# Tuning a minibinder against an ArsR family regulator

The binder covers a patch of strands, bordered by loops and a helix, on an ArsR family transcriptional regulator from Phenylobacterium. The target sequence may be just one domain of that protein.

Target: MQQILSDERRLAILRCLWKSPGHCANEEVLGKYLRQVALYGGCDATRSALDHLDRVGAVHTRMHLSLMVAELTRRGADAAEGCTELEGVPKVGADCPY

Starting design, a 65-residue minibinder: SKSLEEEIEETIKVLKEFKMYQFYARFVDNEGYEIEFEVDEDGILNVYRDGELIREIKIDYEEEN

Every structure and outcome here is computed, and nothing has been tested at the bench. Each mutant is made from the best design so far and compared with it. Edits always refer to the binder and are dropped unless said to carry forward.

## Helix 1 and its neighbours

What does V14→A/M20→S/Y24→F do? In the binder, helix residue V14 rests on target H64, and loop residue M20 covers target C24, A25, N26 and V69. Binder Y24, in strand 1, lies against target E28 and makes a backbone hydrogen bond to target N26.

Prediction: The effect is strongly negative, and no reliable complex is modelled. Shrinking two nonpolar side chains may remove too much contact, though no single edit can be blamed.

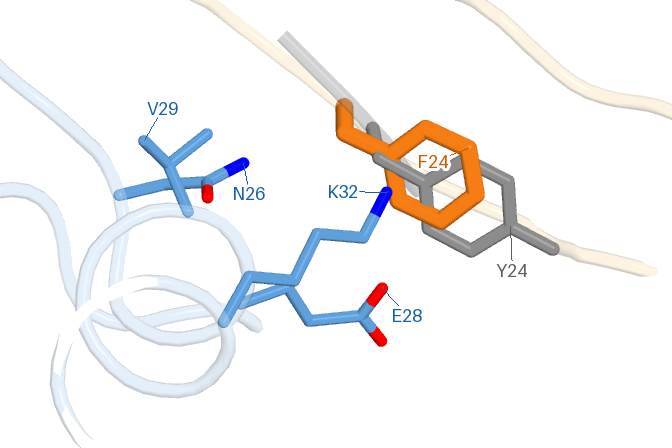
Y24→F near target N26, E28, V29 and K32, with the old side chain gray, the new one orange and target residues blue. Here and below, any dashes link polar atoms that lie close in one sampled model; some don't hold up in repeat predictions, and the text doesn't count them.

How does V14→I/Y21→L/E62→D fare? Binder V14 touches target H64, loop residue Y21 leans on target P21, and E62, in the binder's tail, has no lasting contact.

Prediction: This mutant is expected to be a stronger binder, and all three edits carry forward. I14 and L21 keep their predecessors' partners, and D62 stays free. Binder T11 now packs against target H64, while binder F18 loses target R62 and binder M20 loses target N26 and V69. Snugger packing around the histidine may help, but the credit cannot be divided.

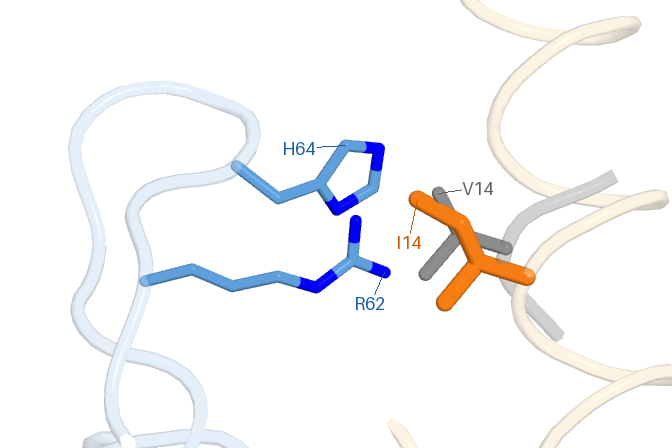
V14→I beside target R62 and H64.

What follows from I14→P? Binder I14 sits in helix 1, against target H64.

Prediction: The edit is computed to be highly unfavorable, leaving no dependable binding arrangement. Proline lacks the backbone NH that a helix uses for hydrogen bonding, so it probably distorts this one.

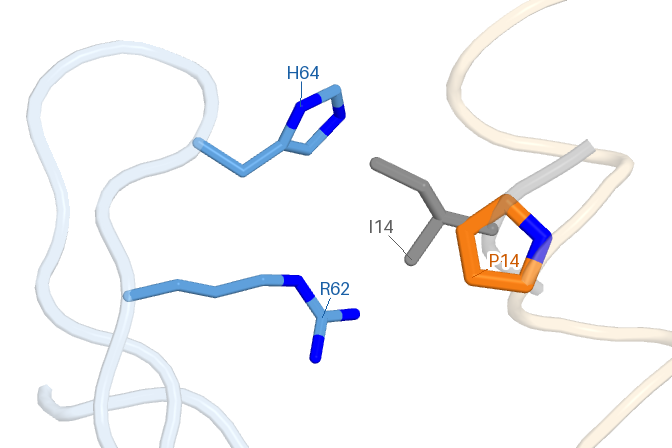
I14→P beside target R62 and H64.

Does E7→Q matter? Binder E7, earlier in the same helix, lies against target L65.

Prediction: It is predicted to be harmless, with no real gain either. Q7 still meets L65, though binder T11 stops packing on target H64. A leucine offers no charge to pair with, so the similarly shaped glutamine plausibly serves equally well.

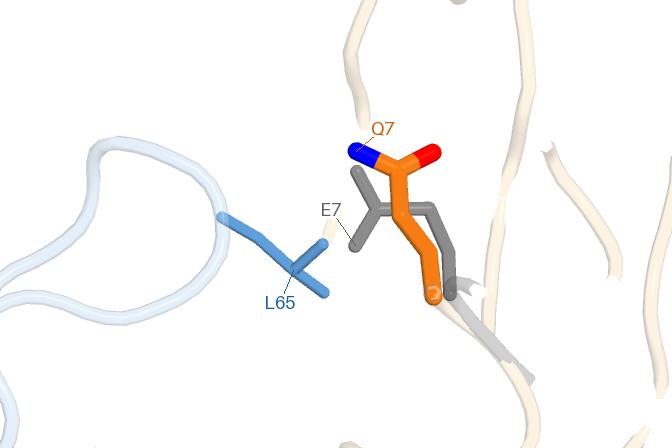
E7→Q beside target L65.

What about E7→L/F18→E/A25→Y? Binder E7 touches target L65, and F18, at the end of helix 1, covers target C24 and E71. Binder A25, in strand 1, only grazes target N26, L65 and L67.

Prediction: A much weaker binder is expected, and no convincing complex emerges. E18 could repel target E71, or the bulky tyrosine could crowd the interface; this mutant cannot separate the causes.

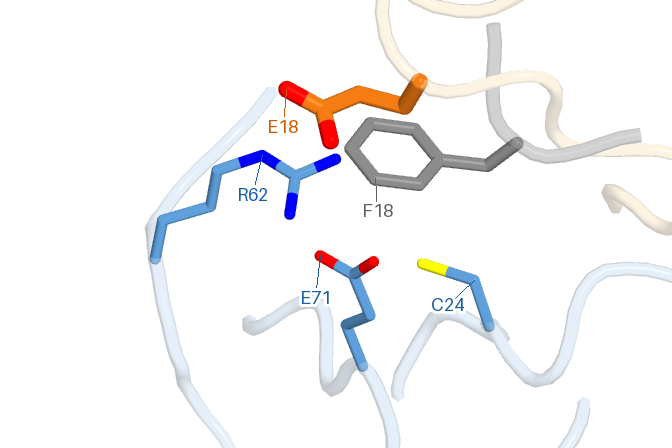
F18→E near target C24, R62 and E71.

## Strand 1 and the loop before it

Can the binder take F23→H? Its F23, in strand 1, contacts target N26, H64 and L65.

Prediction: The edit is predicted to be very harmful, and the binder finds no reliable placement. Histidine keeps a ring, but a smaller, more polar one, which probably suits a site beside leucine poorly.

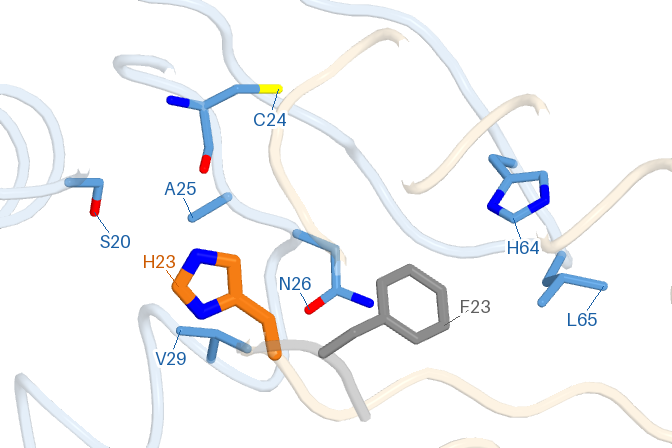
F23→H, laid onto the earlier design's pose, near target C24, N26, H64 and L65.

How does Q22→T compare? Binder Q22, in the loop, rests on target V29.

Prediction: The effect is negative. T22 still touches V29, and binder F18 regains target R62, so the contacts do not explain the decline. A short, branched side chain may fit this loop less comfortably.

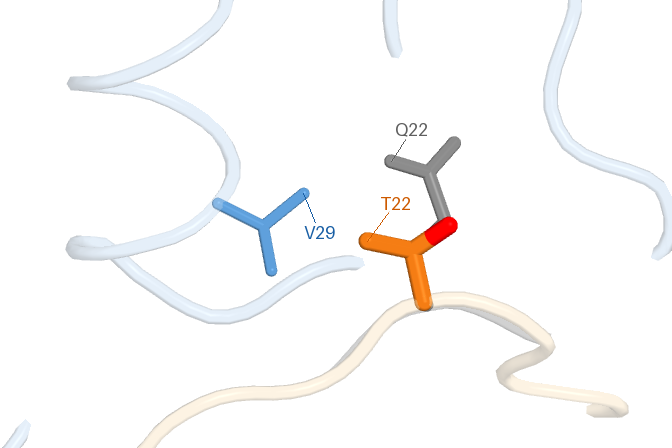
Q22→T beside target V29.

## The helix face over target H64

What comes of T11→A/I14→E/F18→N? Binder T11 hydrogen-bonds to target H64 and packs against it, I14 also touches H64, and F18 covers target C24 and E71.

Prediction: The combination is computed to be very unfavorable, with no trustworthy complex. It removes a hydroxyl and two nonpolar side chains from one helix face, and any of these losses could be responsible.

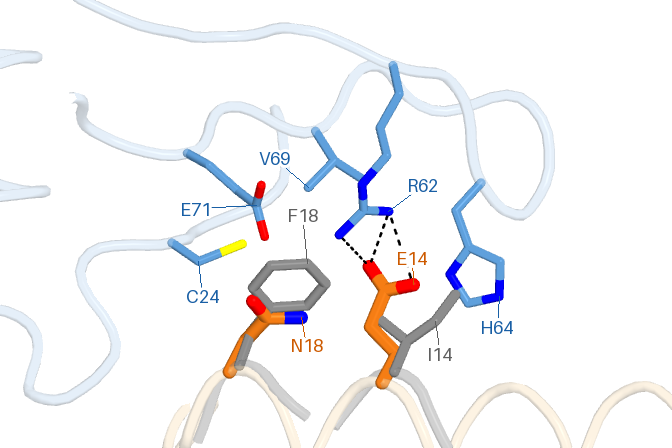
F18→N and I14→E near target C24, R62, H64 and E71.

And I14→L? Binder I14 packs against target H64, and leucine is its isomer.

Prediction: The edit is predicted to be helpful and carries forward. L14 stays on H64, while binder T11 keeps its hydrogen bond there but no longer packs against the ring. Leucine branches farther from the backbone and generally suits helices better, which may explain a gain made without new contacts.

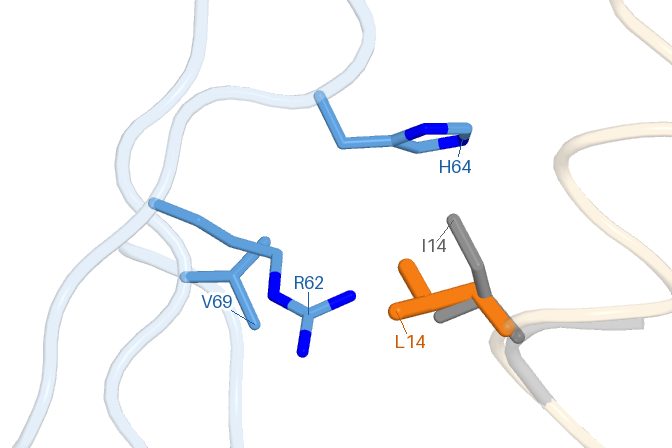
I14→L near target R62, H64 and V69.

Where does E7→Y/F18→V/K19→F lead? Binder E7 meets target L65, and F18 here reaches target C24, R62 and E71. Binder K19, in the loop, brushes target P21 and G22.

Prediction: This mutant is expected to bind far more weakly. Y7 keeps L65 and F19 remains marginal, while V18 retains only C24. The shorter reach at position 18 is a plausible cause, although it is not isolated.

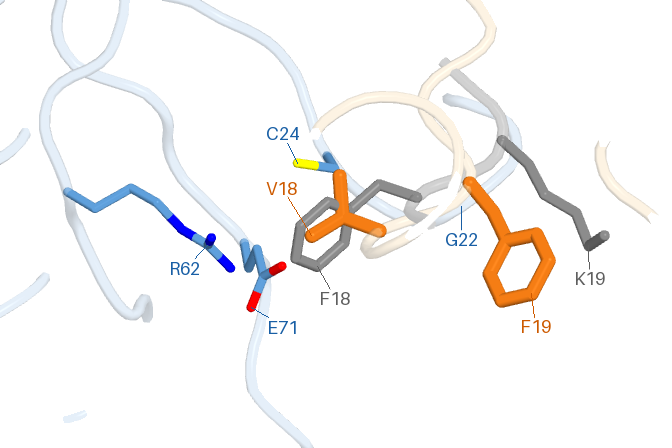
F18→V and K19→F near target G22, C24, R62 and E71.

## The tail and the end of helix 1

What is the effect of E64→P? Binder E64 lies in the tail and has no persistent target contact.

Prediction: The effect is positive, and the edit carries forward. P64 has no steady partner either, so contacts offer no explanation. Proline might stiffen the tail, but that is a guess.

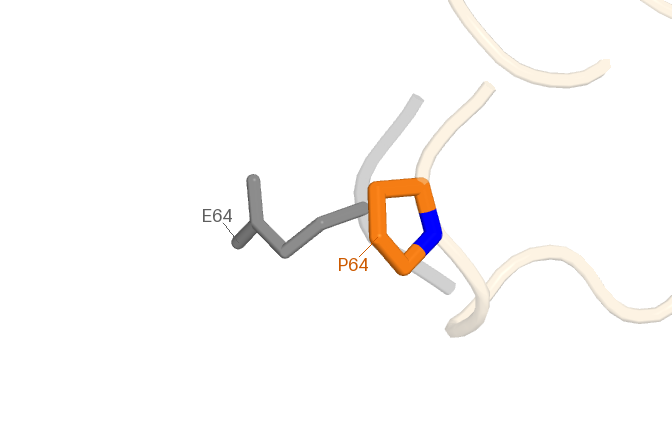
E64→P, with no target residue close enough to be drawn.

How does F18→P turn out? The ring of binder F18 spans target C24 and E71.

Prediction: A weaker binder is expected. P18 touches only C24, and binder A25 loses a contact with target L65. Proline probably lacks the reach of the aromatic ring and may also disturb the helix end.

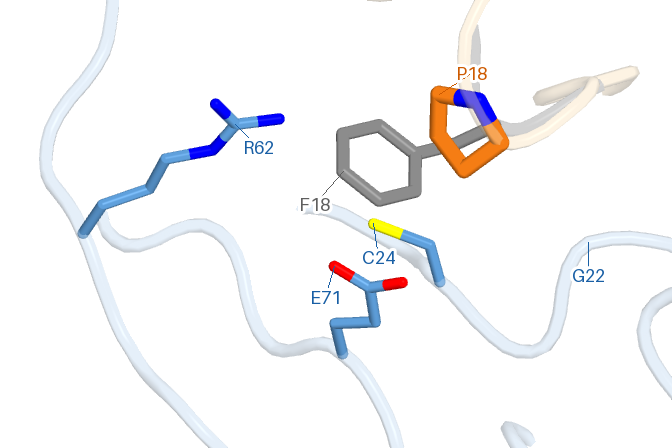
F18→P near target G22, C24, R62 and E71.

## The contacts around target H64 and L65

What happens with T11→V/K19→G/Y24→F? Binder T11 hydrogen-bonds to target H64, and K19 skims target P21 and G22. Binder Y24 rests on target E28, with its backbone bonded to target N26.

Prediction: The set is predicted to be severely harmful, and no credible complex forms. Two hydroxyls disappear and glycine may loosen the loop, but their shares are unknown.

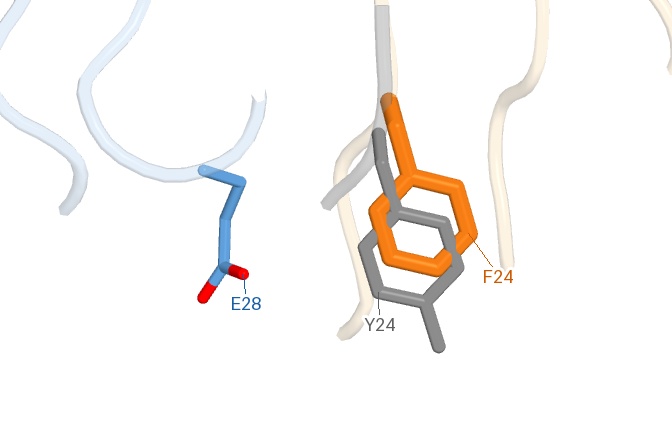
Y24→F beside target E28.

How about T11→V/L14→V/K58→E? Binder T11 and L14 both engage target H64, while K58, in the binder's strand 4, makes no regular contact.

Prediction: The effect is strongly negative. V14 still touches H64 and E58 stays clear, but V11 only grazes target H64 and L65. Binder E7 loses L65, and binder F23 loses target N26. The missing hydrogen bond and the smaller residue at 14 could both contribute.

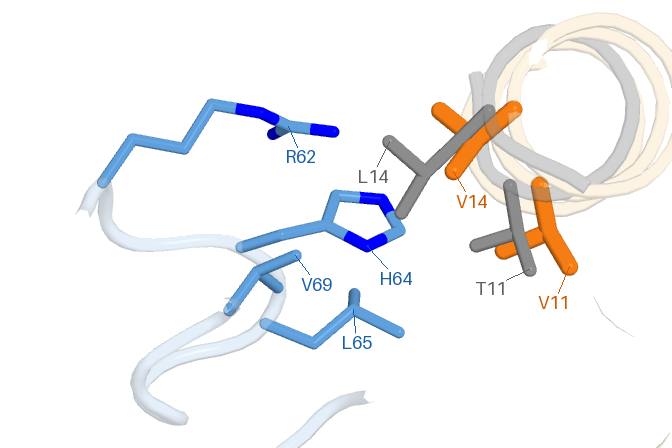
L14→V and T11→V near target R62, H64, L65 and V69.

What does T11→V do alone? Binder T11 hydrogen-bonds to target H64, and valine has nearly the same shape, with a methyl in place of the hydroxyl.

Prediction: The edit is computed to be highly unfavorable. V11 makes only glancing contact with target H64 and L65, binder F23 loses both, and binder E7 loses L65. The hydrogen bond seems to hold the neighbouring contacts in place, and its loss could be enough to account for the previous two mutants.

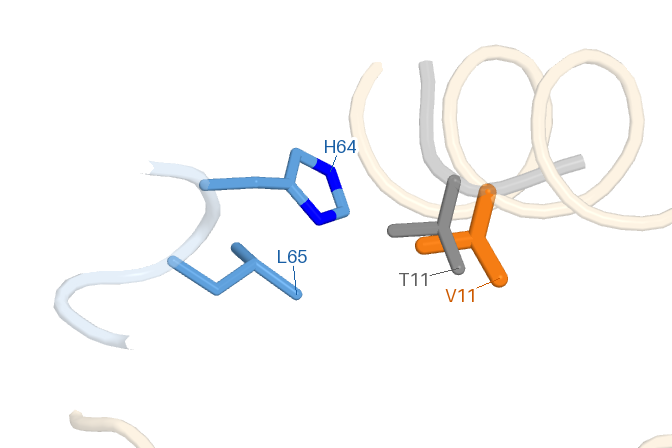
T11→V beside target H64 and L65.

How does F23→Q behave? Binder F23 nestles among target N26, H64 and L65.

Prediction: The mutant is expected to be a far weaker binder, with no dependable placement on the target. Glutamine and histidine give the same result, suggesting that this site needs a large nonpolar surface.

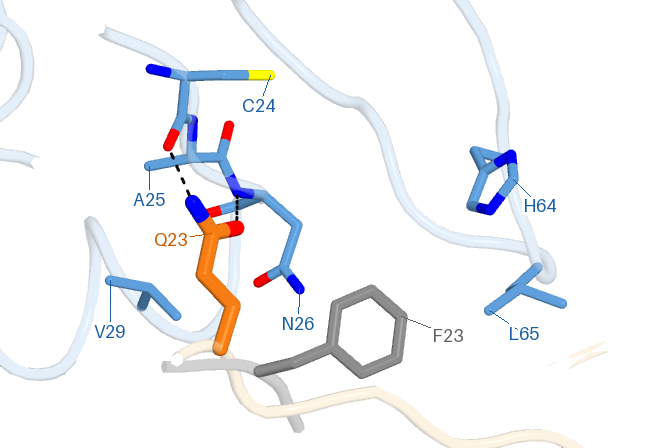
F23→Q near target C24, N26, H64 and L65.

What results from E7→L/T11→V/F18→Y? Binder E7 touches target L65, T11 bonds to target H64, and F18 covers target C24 and E71.

Prediction: The effect is strongly negative, and the binder shifts on the target. Y18 reaches target C24, R62, V69 and E71, but L7 loses steady contact and V11 merely brushes target L65. Binder F23 trades target H64 and L65 for L67, among other rearrangements. T11→V is a likely cause, given its effect alone, so the tyrosine's own value remains unknown.

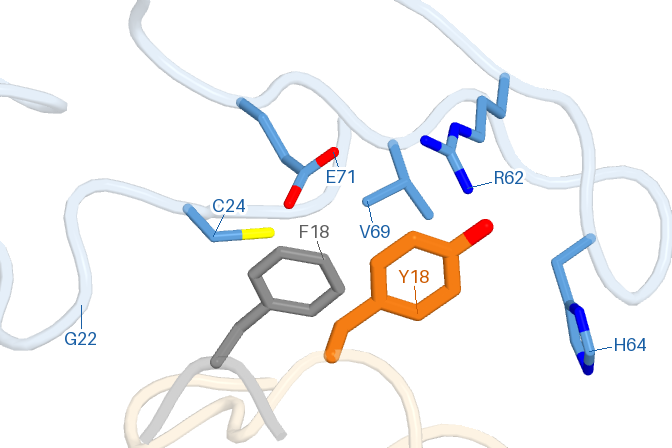
F18→Y near target C24, R62, V69 and E71.

## What this target wants

The best design overall carries V14→L/Y21→L/E62→D/E64→P. It is predicted to bind far better than the starting design, with a confidently modelled interface.

Final design: SKSLEEEIEETIKLLKEFKMLQFYARFVDNEGYEIEFEVDEDGILNVYRDGELIREIKIDYDEPN

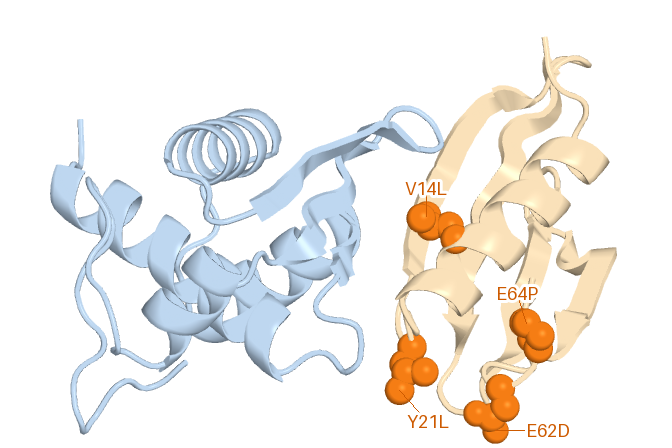
The final complex, with the target pale blue, the binder pale orange and side chains that differ from the start shown as orange spheres.

The predictions favor a binder built around target H64 and L65. They favor threonine at binder position 11 to hydrogen-bond with H64, leucine over isoleucine at 14 to pack against it, and phenylalanine at 23 to cover both target residues and N26. Binder A25, F27 and F37 also surround target L65, while binder position 7 accepts glutamate or glutamine.

Farther along, the predictions favor phenylalanine over proline at binder position 18, spanning target C24 and E71, and glutamine over threonine at 22, against target V29. Binder M20 covers target C24 and A25, binder L21 meets target P21, and binder Y24 bonds through its backbone to target N26, although none of these positions is tested alone.

The predictions argue against removing the hydroxyl at binder position 11, placing polar side chains at 23, or putting proline into the contacting helix.